User: What are the target and the starting design, and how do they sit together?

The target is the exodeoxyribonuclease 7 small subunit from Chloroflexota: MNDNSKMNLESLSFEQAMQELEQIVTQLENGEQTLQETLAYYQRGQTLVQYCLRLLEQAELTIRTVNDEKP

The starting binder is a nanobody: QVQLVESGGGSVQAGGSLRLSCAASGTTSSLATMGWFRQAPGKEREGVAALRTILGRTYYADSVKGRFTVSLDNAKNTVYLQMNSLKPEDTALYYCAAGRRFTTRLLNPDKYDYWGQGTQVTVSA

A model of the two together, with the target as the first chain:
Amino acid sequence: MNDNSKMNLESLSFEQAMQELEQIVTQLENGEQTLQETLAYYQRGQTLVQYCLRLLEQAELTIRTVNDEKP
Amino acid sequence: QVQLVESGGGSVQAGGSLRLSCAASGTTSSLATMGWFRQAPGKEREGVAALRTILGRTYYADSVKGRFTVSLDNAKNTVYLQMNSLKPEDTALYYCAAGRRFTTRLLNPDKYDYWGQGTQVTVSA
Repeated sequence: MNDNSKMNLESLSFEQAMQELEQIVTQLENGEQTLQETLAYYQRGQTLVQYCLRLLEQAELTIRTVNDEKP
Repeated sequence: QVQLVESGGGSVQAGGSLRLSCAASGTTSSLATMGWFRQAPGKEREGVAALRTILGRTYYADSVKGRFTVSLDNAKNTVYLQMNSLKPEDTALYYCAAGRRFTTRLLNPDKYDYWGQGTQVTVSA
């Protein structure tokens, strides 16, 4: 499944979001960008971080619910 | 609202080791960064070591690289600072900090939203 990596977060898997976030971090730390590119990377990075954190929270809640439903 | 409680500080001779712990509680699932800062008398607070909670990347001040290691135990929401080969220059009040924002400046204290009360580390010659 190919995600375009645009602003459509709902189509990104956790692994795809992590991969894009890692690329953004690498670009911001090592690359040369214009101010406009830098601002765009910061905005996208914040969005991806919050998305990843939300997915992890959902996974934790699911695991807890399964364990609570045991015998 | 996140609460941070540091522990593990104390006195040690130069060359020794200490391990600091910082237990986080509250809405910790929103934290993007966690780190350690220190402040010696008469100096400004400076970043020591930090990590990204999502990627796990770690960042260190040049003065502590190779001697200090920051790590996170997600199951306990606890961040650690292992300090080896301690020098008198490492003497300071050490603070745990956590932030919710994405940043590339993880050793900049202005990027952190929550702070512990600090734990004293004293390294004698």

Model: All structures and binding effects here come from computational prediction, with no laboratory measurement behind them. Numbering is sequential along each chain, rather than by an antibody scheme.

The nanobody lies against the target's helices. In CDR2, I54 and L55 cover a hydrophobic patch around target M18 and L21, while R52, R57 and Y59 meet target E29. In CDR3, F102 nestles among target residues including L21, V25, Y42 and V49, with T104 nearby.

User: What happens with I54->Q and L55->T?

Model: Predicted binding is far weaker, and the variant has no reliable placement. Originally, I54 rests on target M18, L21, C52 and L53, and L55 on target M18, L21, E22 and V25. Polar replacements probably suit this greasy surface poorly, though their effects cannot be separated.

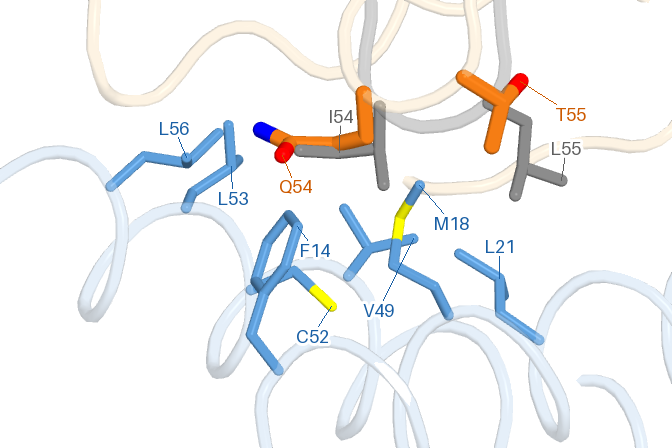
I54->Q and L55->T overlaid on the starting pose near target M18, L21 and L53, with old side chains gray, new ones orange and target residues blue. Throughout, dashed lines are the polar contacts of just the one model drawn; a bond that most other predictions lack is treated as absent in the text.

User: How about I54->Y with F102->H?

Model: Predicted affinity decreases sharply, with no dependable pose. Tyrosine may crowd the patch that I54 covers. Histidine is more polar than F102, which touches target L21, I24, V25, L28, Y42, G45, Q46 and V49. Either mutation could be responsible.

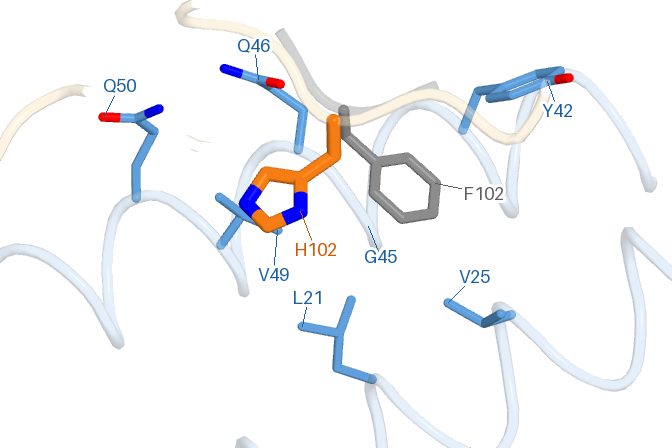
F102->H overlaid on the starting pose, near target V25, Y42 and V49.

User: And L55->D alone?

Model: Predicted binding is much weaker, and the pose becomes uncertain. Aspartate would put a negative charge against target M18, L21 and V25 and beside acidic E22, likely trading hydrophobic packing for repulsion.

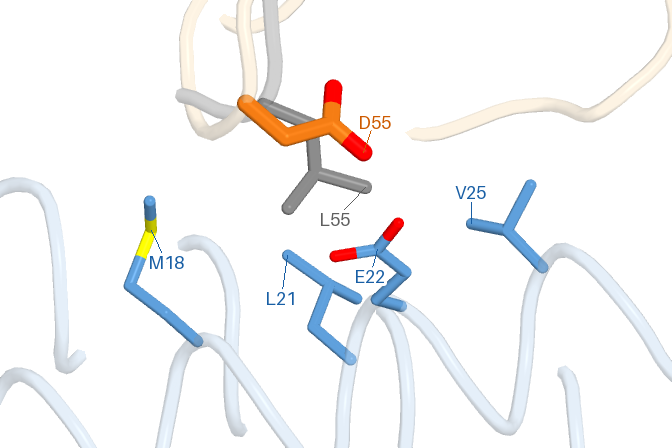
L55->D overlaid on the starting pose, near target M18, L21, E22 and V25.

User: What does R101->M do?

Model: Predicted affinity increases, making this variant the current lead. Both side chains at this CDR3 position only graze target Q46, so the contacts do not explain the gain.

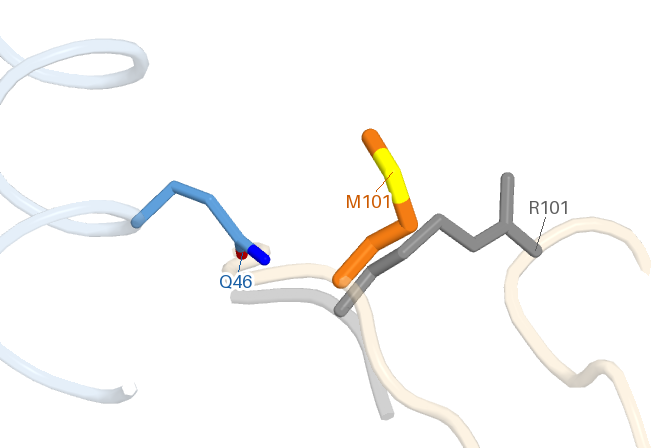
R101->M beside target Q46.

User: What about M101->R with T104->K?

Model: Predicted binding is far weaker, without a trustworthy pose. Restoring arginine leaves T104->K as the only difference from the starting design, which points to the lysine. T104 touches target L28 and hydrogen-bonds to target Y42, a spot that may not accommodate a long, charged side chain.

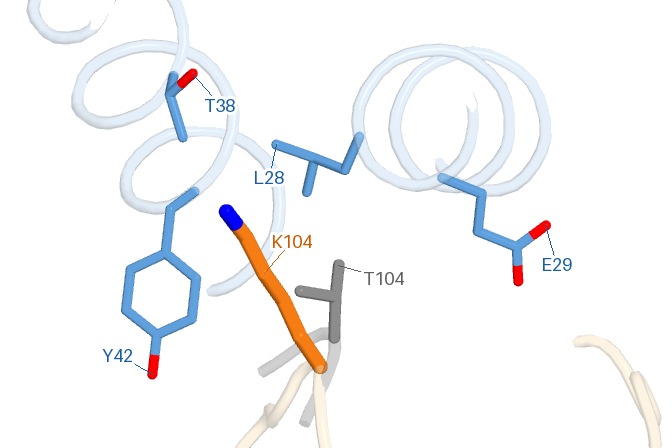
T104->K near target L28, E29 and Y42.

User: How do F102->L and T104->V fare?

Model: Predicted binding is stronger, and both join M101 in the current lead. L102 touches less than phenylalanine does, keeping target Y42 and G45 and the backbone hydrogen bond to target Q46. V104 gives up threonine's hydrogen bond to target Y42 and sits against target L28 and E29. A nonpolar side chain may suit target L28 better, but neither mutation can be credited alone.

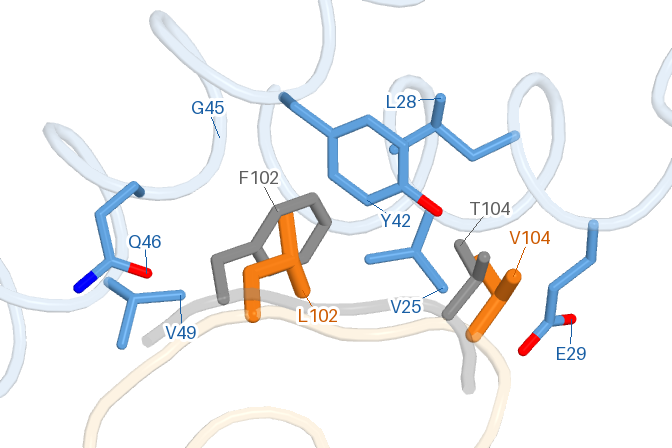
F102->L and T104->V near target L28, E29, Y42 and G45.

User: What follows from R52->N and Y59->R?

Model: Predicted affinity decreases. In CDR2, R52 lies on target V25 and forms a salt bridge with target E29, whereas N52 makes no lasting contact. R59 replaces tyrosine's packing and hydrogen bond at that glutamate with a salt bridge, and binder L102 loses touch with target Y42. Relocating the positive charge apparently does not make up for the losses.

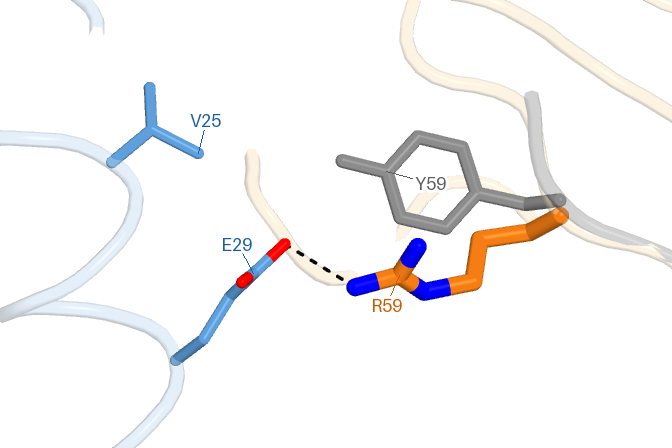
Y59->R near target V25 and E29.

User: And L31->F with I54->V?

Model: Predicted affinity increases, so the current lead takes on both. In CDR1, position 31 only brushes target L53, before and after. V54 keeps isoleucine's contacts with target M18, L21, C52 and L53, so a smaller branched side chain can cover the patch. The contacts do not reveal which mutation helps.

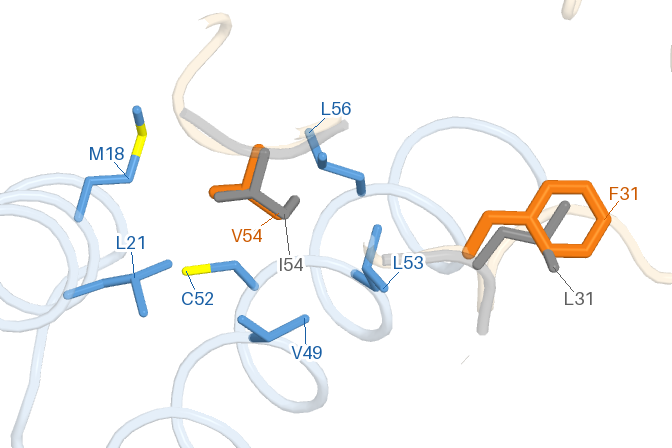
I54->V and L31->F near target M18, L21, C52 and L53.

User: What about T103->N and V104->D?

Model: The variant is predicted to bind far more weakly and lacks a convincing pose. T103 only skims target Y42, while V104 rests on target L28 and E29. Aspartate beside a leucine and a glutamate is a plausible culprit, though the asparagine may contribute.

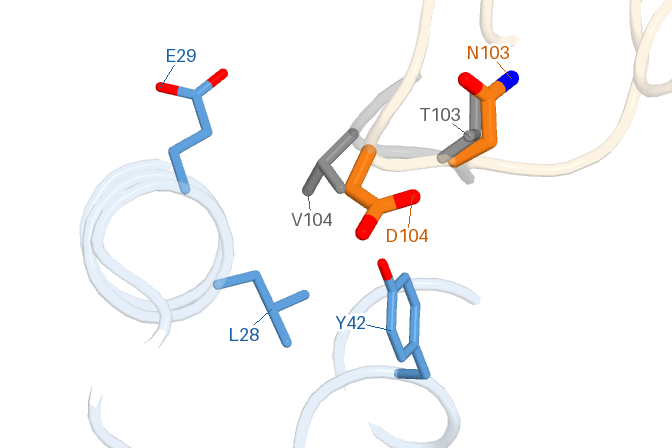
V104->D and T103->N overlaid on the lead's pose, near target L28, E29 and Y42.

User: How does S30->V with L102->H do?

Model: Predicted affinity falls steeply, and no reliable pose emerges. S30 in CDR1 has only marginal contact with target Q50 and L53, whereas L102 sits against target Y42 and G45. Histidine at 102 again accompanies a large loss, suggesting a poor fit, but both times it has a partner mutation.

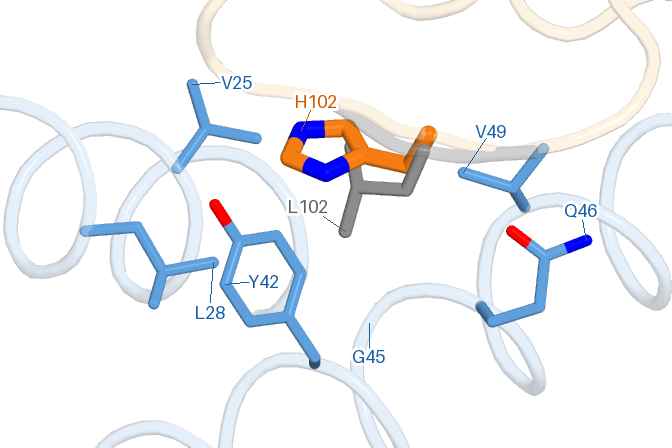
L102->H overlaid on the lead's pose, near target Y42, G45 and Q46.

User: What happens with R52->E and M101->R?

Model: Predicted binding is much weaker, with the placement uncertain. Glutamate at 52 would face target E29, turning a salt bridge into likely repulsion. The variant also removes M101, which now packs against target Q46. Since the starting design holds a pose with R101, the charge reversal is the likelier main cause.

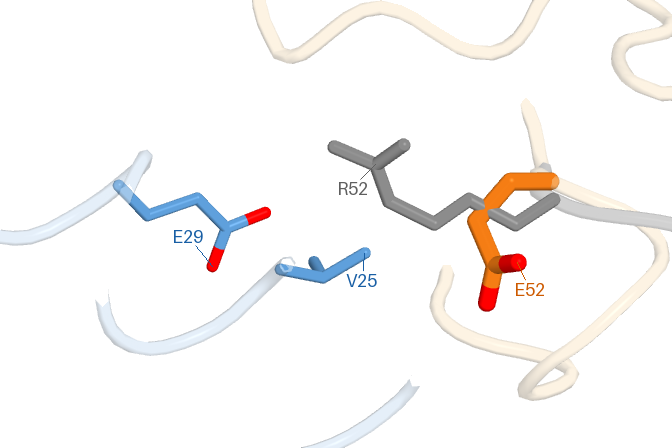
R52->E overlaid on the lead's pose, near target V25 and E29.

User: And R57->H with L102->S?

Model: There is a large decrease in predicted affinity, and no dependable pose. R57 forms salt bridges with target E22 and E29 and a hydrogen bond to target T26, a network that the shorter, mostly neutral histidine is unlikely to keep. Serine also lacks leucine's bulk against target Y42 and G45. Either loss could matter.

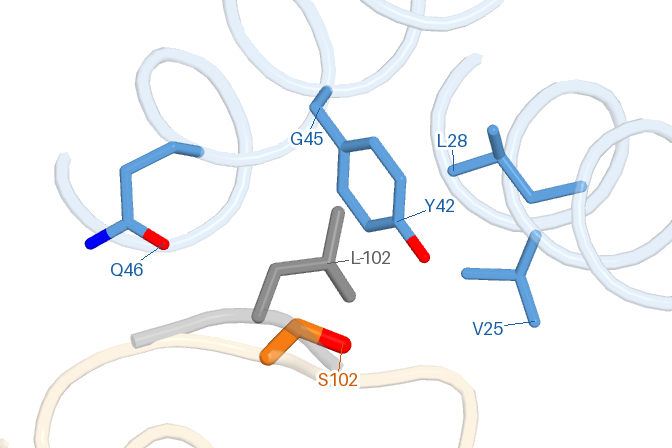
L102->S overlaid on the lead's pose, near target Y42, G45 and Q46.

User: What does T103->S do?

Model: Predicted binding is weaker. Both residues just graze target Y42, and binder V104 even gains contact with it, so the contacts leave this unexplained. Threonine's branching may help shape CDR3.

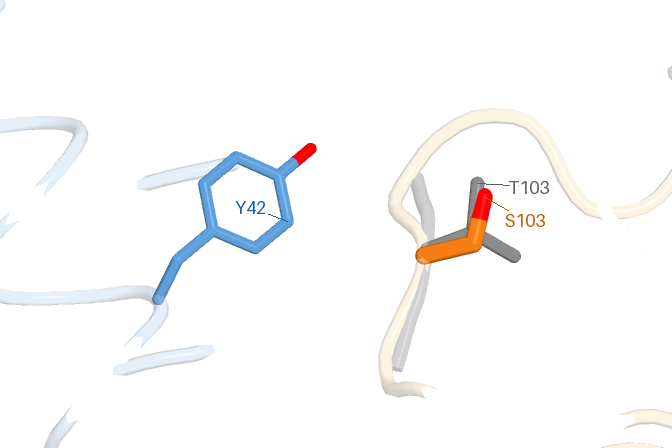
T103->S beside target Y42.

User: How about L102->I?

Model: Predicted affinity decreases greatly, and the pose is no longer reliable. Isoleucine matches leucine in size and is similarly hydrophobic, but it branches next to the backbone. That may hinder packing against target Y42 and G45, or disturb the backbone hydrogen bond to target Q46. Phenylalanine and leucine both branch farther out.

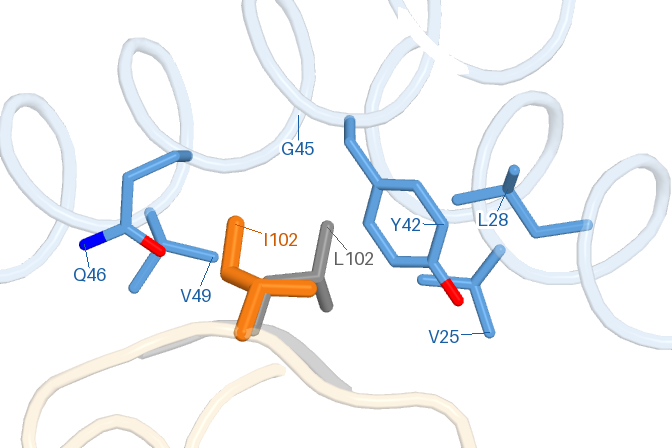
L102->I overlaid on the lead's pose, near target Y42, G45 and Q46.

User: And L107->M?

Model: Predicted affinity is essentially unchanged, and the current lead keeps leucine. Neither residue at this CDR3 position makes lasting contact with the target, consistent with a neutral swap.

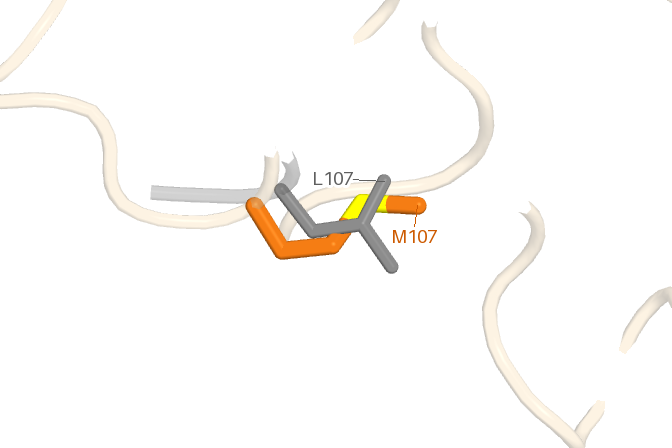
L107->M, with no target residue near enough to draw.

User: What happens with V54->G?

Model: Predicted binding is far weaker, with no convincing placement. Glycine removes the side chain covering target M18, L21, C52 and L53, probably leaving a gap and loosening CDR2.

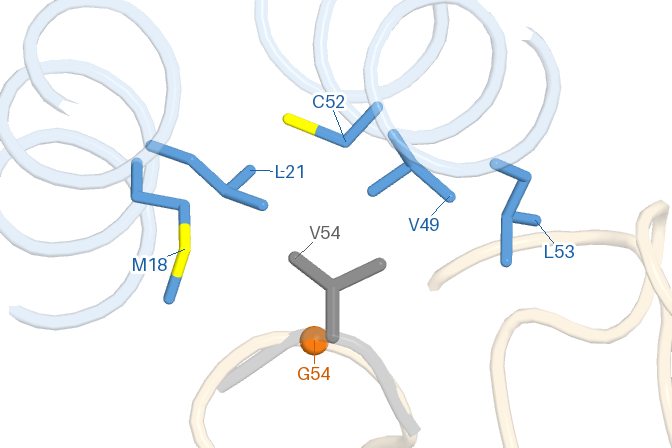
V54->G overlaid on the lead's pose, near target M18, L21, C52 and L53.

User: What about Y59->N with L102->S?

Model: A steep drop in predicted affinity comes with an uncertain pose. Asparagine may be too short to reproduce Y59's packing and hydrogen bond at target E29. Serine again removes the hydrophobic bulk facing target Y42, but the paired mutations prevent assigning the loss to either.

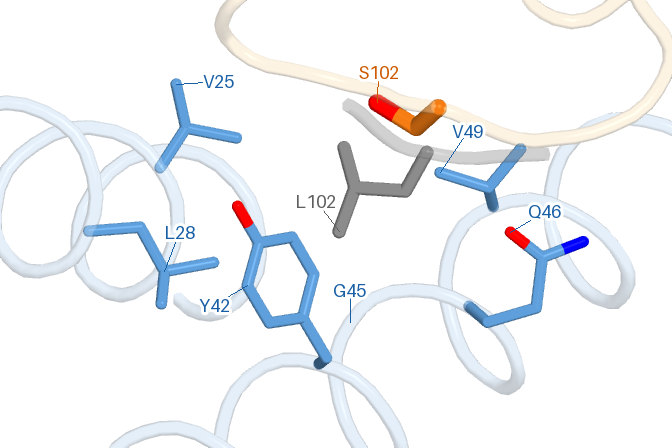
L102->S overlaid on the lead's pose, near target V25, Y42 and G45.

User: And V54->S?

Model: Predicted binding is much weaker, and no trustworthy pose appears. Serine offers a small polar group where valine meets target M18, L21, C52 and L53. Together with the glycine result, this suggests the patch needs hydrophobic bulk.

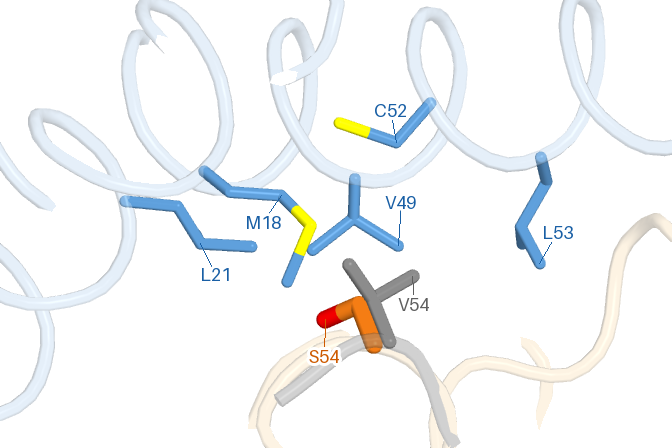
V54->S overlaid on the lead's pose, near target M18, L21, C52 and L53.

User: Which design is best overall?

Model: It is the variant carrying L31->F, I54->V, R101->M, F102->L and T104->V. Its predicted binding is far stronger than the starting design's, although confidence in the modelled interface is only moderate.

Its sequence is: QVQLVESGGGSVQAGGSLRLSCAASGTTSSFATMGWFRQAPGKEREGVAALRTVLGRTYYADSVKGRFTVSLDNAKNTVYLQMNSLKPEDTALYYCAAGRMLTVRLLNPDKYDYWGQGTQVTVSA

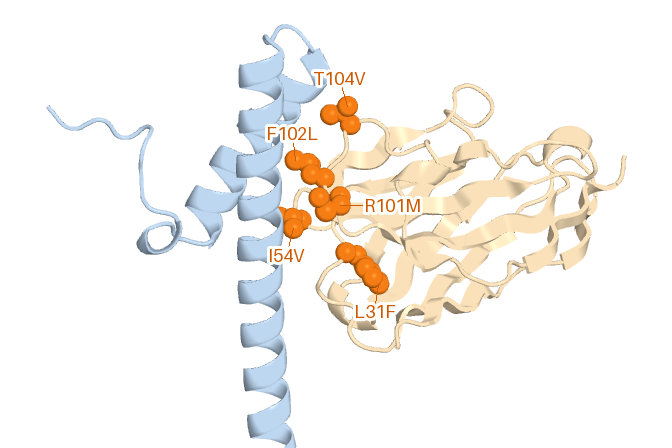
The whole final complex, with the target pale blue, the binder pale orange and side chains that differ from the start as orange spheres.

User: What does this target want from a binder?

Model: The predictions favor hydrophobic packing flanked by positive charge. In CDR2, valine or isoleucine at 54 and leucine at 55 cover the patch around target M18 and L21. Binder R52, R57 and Y59 engage target E29, with R57 also reaching target E22, though these positions are only changed in paired mutations.

In CDR3, the predictions favor methionine at 101, threonine at 103, and leucine at 102 together with valine at 104, facing target Q46, Y42 and L28. Backbone hydrogen bonds from binder R100 and L102 to target Q46, and from R100 to target Q50, help seat the loop.

They disfavor glycine or serine at 54, aspartate at 55, isoleucine at 102 and lysine at 104. Paired mutations also caution against polar residues at 102 and acidic ones at 52 or 104, near target E29.